A nanobody against the bacterial ribonuclease VapC

Target, VapC: MPPGKLLPDTCAWIDFLRGRQTPLAVVLEQSLLSSEVMTCGVVLLELLQGIKSPREEELVQNALQALPHLEMSRDLWIKTGKLSSRLRSKGHILPLSDIIIAVLALEHNCAVLTVDRHFEVVPGLKAIKGSL

Starting nanobody, numbered sequentially along the chain: DVQLQESGGGLVQAGGSLRLSCAASGSFSFNILAGWWRQAPGKEREFVARITPLGGTKLADSVKGRFTISIDSAENTLALQMNRLKPEDTAVYYCFARDPRLYWGQGTQVTVSS

All structures here were computed, and each change in binding reflects how a prediction model rated the variant's interface, not a measurement.

1. P53I, in CDR2, left predicted binding about the same. The proline had rested against target L17 and A63, whereas isoleucine reached L59, and the binder's neighbouring CDR1 lost contacts with target E29, N62 and A66. Exchanging one nonpolar contact for another apparently brought no net gain, so the starting design remained the baseline.

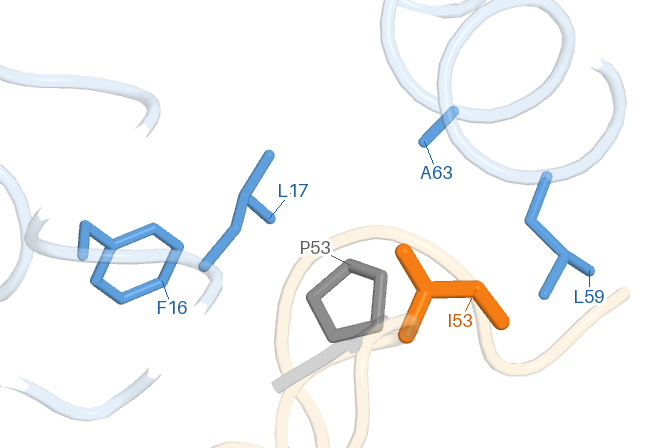
P53I near target F16, L17, L59 and A63, with the old side chain gray, the new one orange and the target's residues blue. Throughout, dashed lines are the polar contacts of just the one model drawn; the description keeps to bonds found in a majority of the models.

2. With S29T, in CDR1, the prediction came out roughly level. The serine had no consistent contact with the target, so an added methyl group probably had little to act on. The variant's placement was uncertain, and the mutation was not kept.

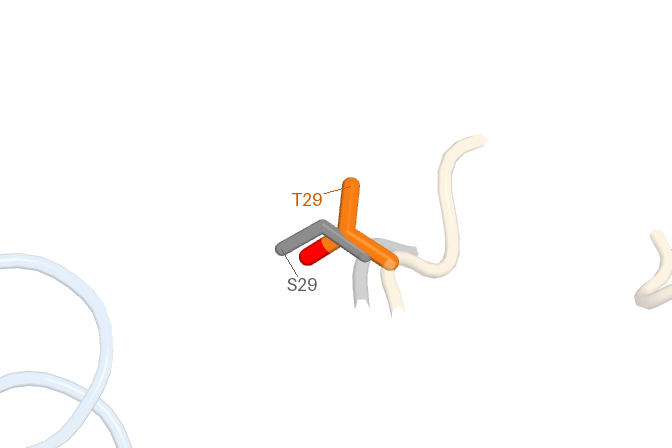
S29T, with no target residue near enough to be drawn.

3. The predicted effect of L54Q, in CDR2, was negative. The leucine had nestled among target L17, R18, E56, L59 and V60, while the glutamine variant could not be positioned reliably. Despite the charged residues, this site seems to want a hydrocarbon side chain, which an amide would replace poorly. Leucine stayed.

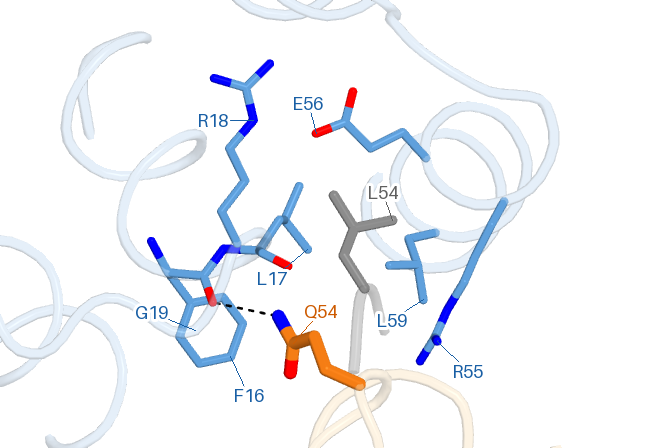
L54Q among target L17, R18, E56 and L59.

4. R98K, in CDR3, was predicted to bind more tightly and became the baseline. Arginine had lain against target L32 and hydrogen-bonded to the backbone of both L32 and S35. Lysine kept the L32 interactions but lost the bond to S35, while binder P53 picked up target F16. The slimmer side chain may have let the nanobody settle better, though the contacts do not clearly explain the gain.

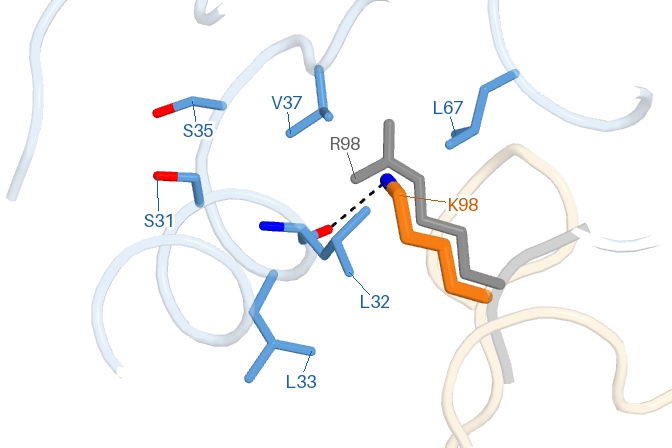
R98K beside target L32, L33 and S35.

5. F96Y, also in CDR3, made no appreciable difference to the prediction. Both rings leaned on target L33, and the added hydroxyl found no evident partner. The baseline kept phenylalanine.

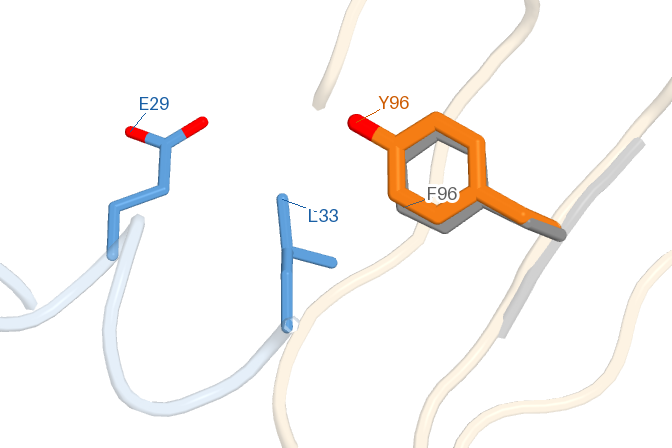
F96Y near target E29 and L33.

6. T52A, in CDR2, came out far behind in the prediction and was dropped. Threonine had both touched target F16 and hydrogen-bonded to the backbone of L17. Alanine has no hydroxyl and less bulk, and the variant had no dependable pose, suggesting that this small polar anchor helps to locate the loop.

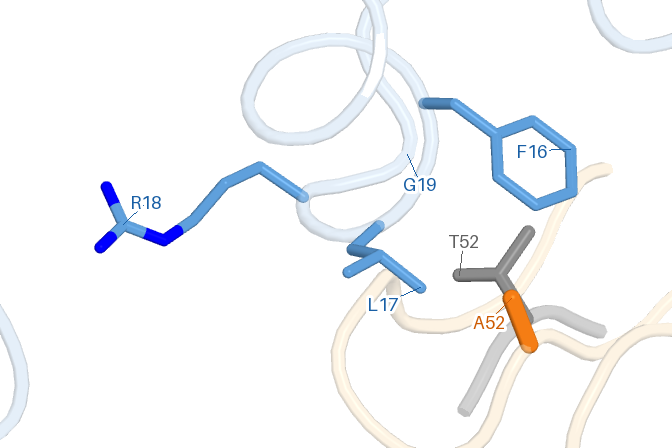
T52A beside target F16, L17, R18 and G19.

7. The CDR1 mutation L33R was predicted to bind much more weakly. The binder's leucine had sat against F16, E29 and L33 of the target. Arginine might in principle pair with E29, but no convincing complex emerged, probably because a long, charged side chain suits this largely greasy patch badly. The baseline was unchanged.

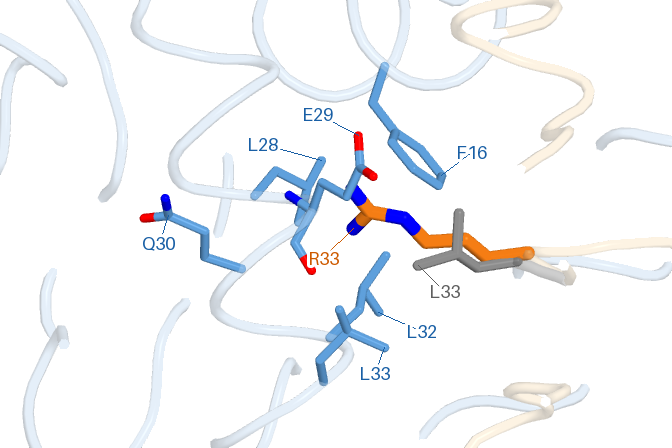
L33R, laid onto the earlier design's pose, near target F16, E29, L32 and L33.

8. For L54D, the predicted effect was strongly negative. In the baseline, the leucine filled its site between target L17, R18, E56, L59 and V60 and made a backbone-to-backbone hydrogen bond with L17. The aspartate variant could not be placed with confidence and was discarded. Burying a carboxylate near target E56 would be costly, which may be why it fared worse than neutral glutamine.

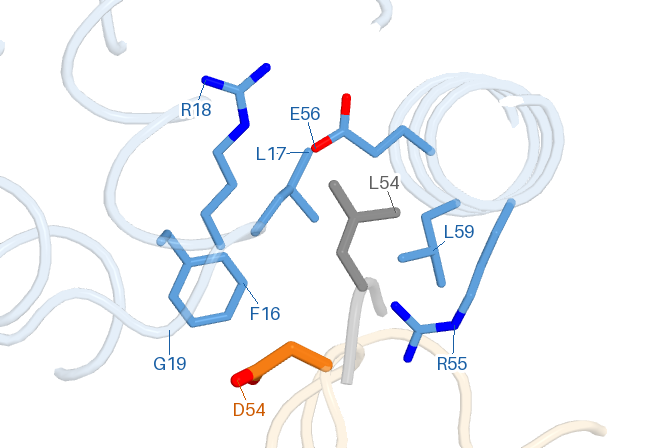
L54D surrounded by target L17, R18, E56 and L59.

9. Together, R50D and G55D in CDR2 fell far behind in the prediction and were not retained. Binder R50 had formed a salt bridge with target E29, and G55 had only grazed L17. The variant's binding mode was unresolved. Turning the salt bridge into a meeting of like charges is a plausible cause, but replacing a flexible glycine could also have hurt.

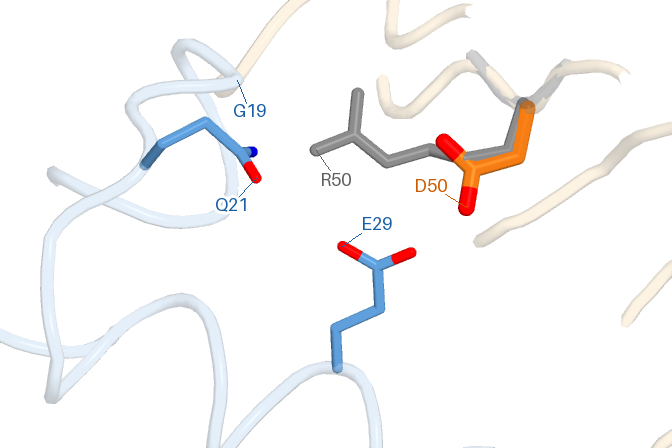
R50D, laid onto the earlier design's pose, with target G19, Q21 and E29.

10. L33F, T52L and G56P in combination were predicted to weaken binding greatly, and the baseline stood. Binder L33 had covered the patch around target F16, T52 had bonded to the L17 backbone, and G56 had skimmed L17, R18 and G19. No trustworthy pose remained. Losing the threonine hydroxyl again could account for this, although a bulkier ring or a loop constrained by proline might have contributed.

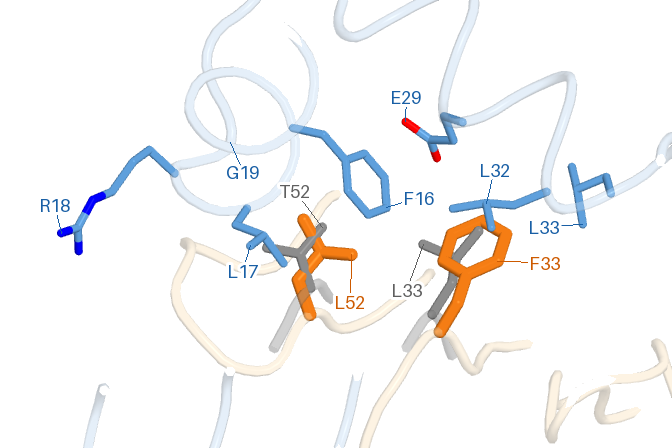
L33F and T52L against target F16, L17, E29 and L33.

11. G56A alone, in CDR2, came out ahead in the prediction and was carried forward. Like glycine, alanine only brushed target L17, R18 and G19. Meanwhile, binder L33 lost its contact with target E29, and binder L54 its backbone bond to L17. The contacts therefore do not explain the improvement; perhaps alanine steadied the loop.

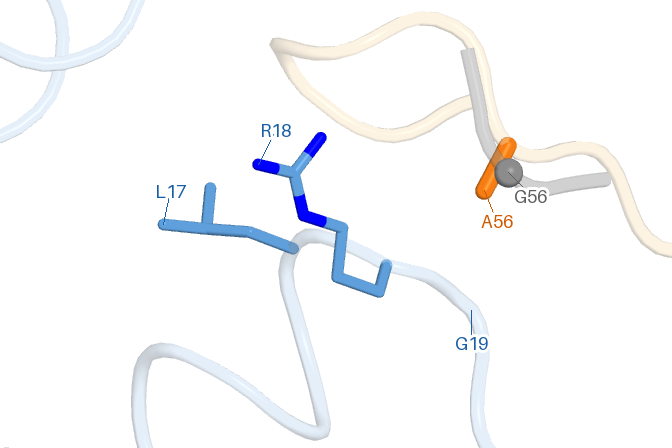
G56A next to target L17, R18 and G19.

12. I32R, in CDR1, had a large negative predicted effect. The isoleucine had fitted against target L32, A63, A66 and L67, an entirely nonpolar group with nothing to offset a charge. That mismatch likely explains why the arginine variant found no well-defined position, and isoleucine was retained.

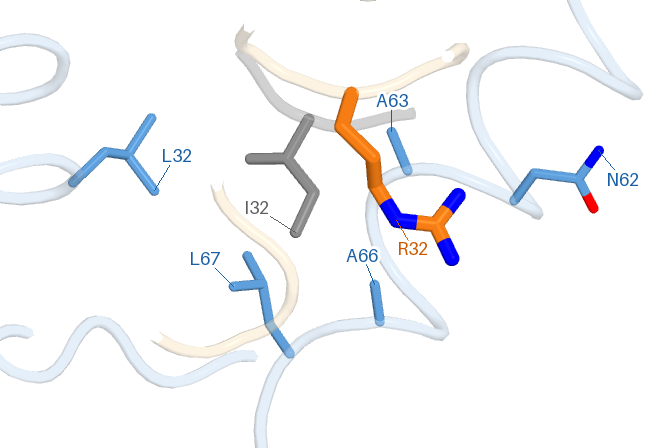
I32R facing target L32, A63, A66 and L67.

13. Pairing N31L in CDR1 with L54Y gave much weaker predicted binding, and neither was adopted. Residue 31 lost its contact with target N62, which binder F30 took up. Tyrosine still met target L17, E56, L59 and V60, but no longer R18. Binder I32 shifted from target A66 to F16, P53 left F16, and P100 reached A66. The ring may have been too large for the leucine site, though the two mutations cannot be separated.

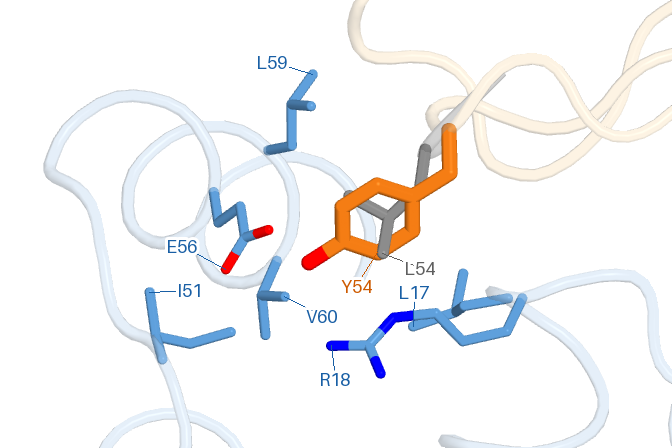
L54Y among target L17, R18, E56, L59 and V60.

14. N31V, K58R and F96L together were predicted to bind far more tightly, and all three entered the baseline. In CDR2, lysine 58 had scarcely reached target Q21, whereas arginine formed a salt bridge with E29. Leucine 96 preserved the contact with target L33. Valine 31 gave up target N62 and only grazed A63, while binder F30 came to lie on L59 and N62. Binder I32 traded target A66 and L67 for W13, and P53 lost F16. The salt bridge is an attractive explanation, but CDR1 also repacked, and this step did not isolate either effect.

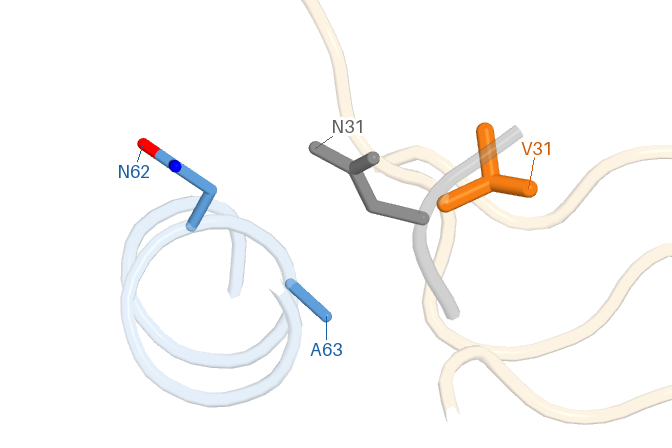
N31V near target N62 and A63.

15. R58Y put the design far behind in the prediction, so arginine stayed. Tyrosine rested on target Q21 instead of pairing with E29, and new contacts from binder R50 to target F16 and from P100 to A66 did not compensate. This single mutation supports the inference that a positive charge able to reach E29 matters here.

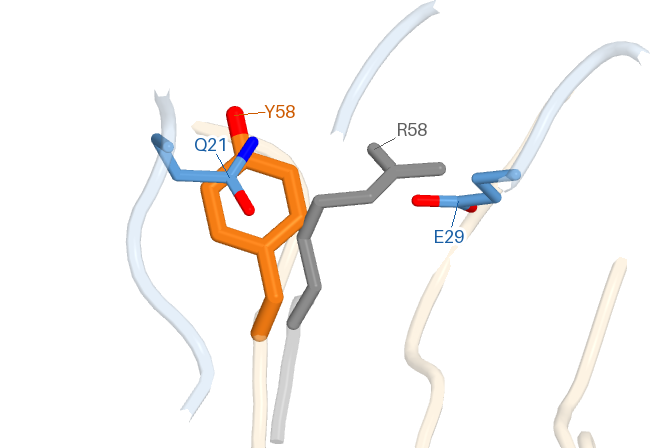
R58Y with target Q21 and E29.

16. The predicted effect of P53Y with L54N was sharply negative, and both were set aside. The proline had touched target L17, L59 and A63, and the leucine had occupied its usual site alongside. The variant could not be placed reliably. A polar residue at 54 echoed the earlier losses, but tyrosine may also have crowded the helix bearing target L59 and A63.

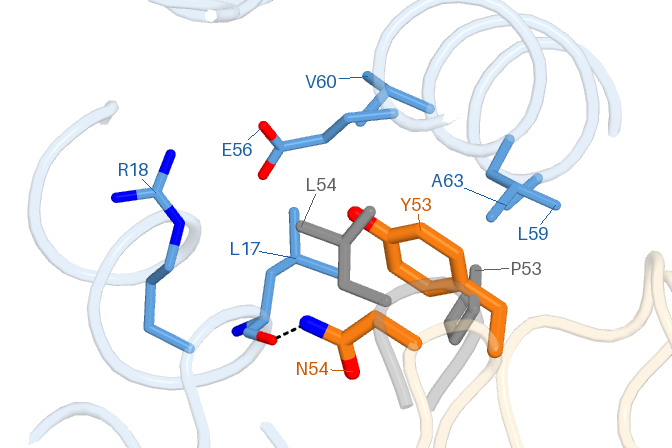
P53Y and L54N near target L17, E56, L59, V60 and A63.

17. P53V with P100S was predicted to bind more tightly and became the baseline. Valine kept target L59 and A63 while letting go of L17. In CDR3, serine settled against target A66, which proline had only skimmed, and binder I32 regained target L67 at the expense of W13. Since isoleucine at 53 had been neutral on an earlier baseline, the benefit could lie in valine's smaller size, in the serine, or in both.

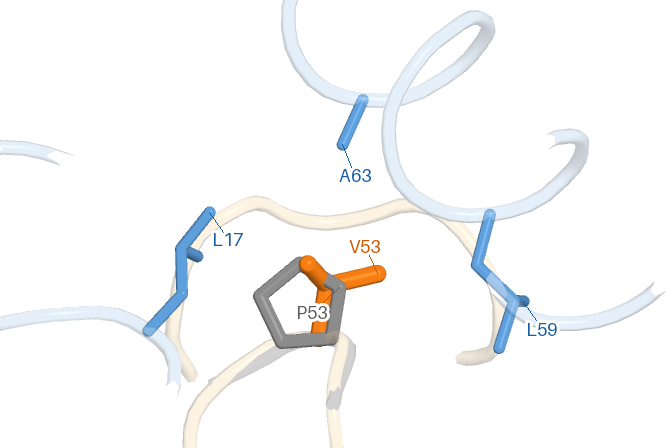
P53V beside target L17, L59 and A63.

The best design carried N31V, P53V, G56A, K58R, F96L, R98K and P100S. It had a confidently modelled interface and came out far ahead of the start in the prediction.

Final nanobody: DVQLQESGGGLVQAGGSLRLSCAASGSFSFVILAGWWRQAPGKEREFVARITVLGATRLADSVKGRFTISIDSAENTLALQMNRLKPEDTAVYYCLAKDSRLYWGQGTQVTVSS

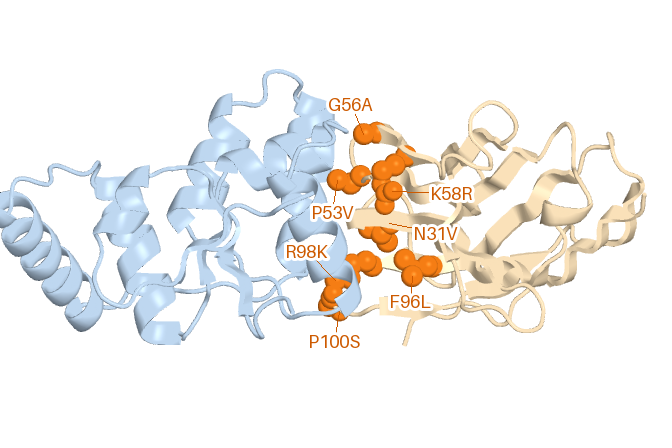
The final complex, with the target pale blue, the binder pale orange and the side chains that differ from the start as orange spheres.

The predictions favor a binder that covers VapC's exposed nonpolar helical surface with moderately sized aliphatic side chains. Binder I32 and L33 carry the contact around target F16 and L32, with L96, L102 and framework W37 closing around target L33. Binder L54 fills the site bordered by target L17, L59 and V60, while V53 and F30 lie along the helix bearing L59.

Around this core, the predictions favor a few well-placed polar groups: threonine at binder position 52 and lysine at 98 to bond to the backbone of target L17 and L32, and arginines at 50 and 58 to pair with target E29. Small residues suit the margins, with alanine at 56 and, less certainly, serine at 100.

The changes to avoid, by the same predictions, are arginine at binder positions 32 and 33, polar or acidic residues at 54, and loss of the threonine at 52 or the charge at 58. An acid at 50 and aromatic rings at 33, 53 or 54 also look unfavorable, although these were tested only alongside other mutations.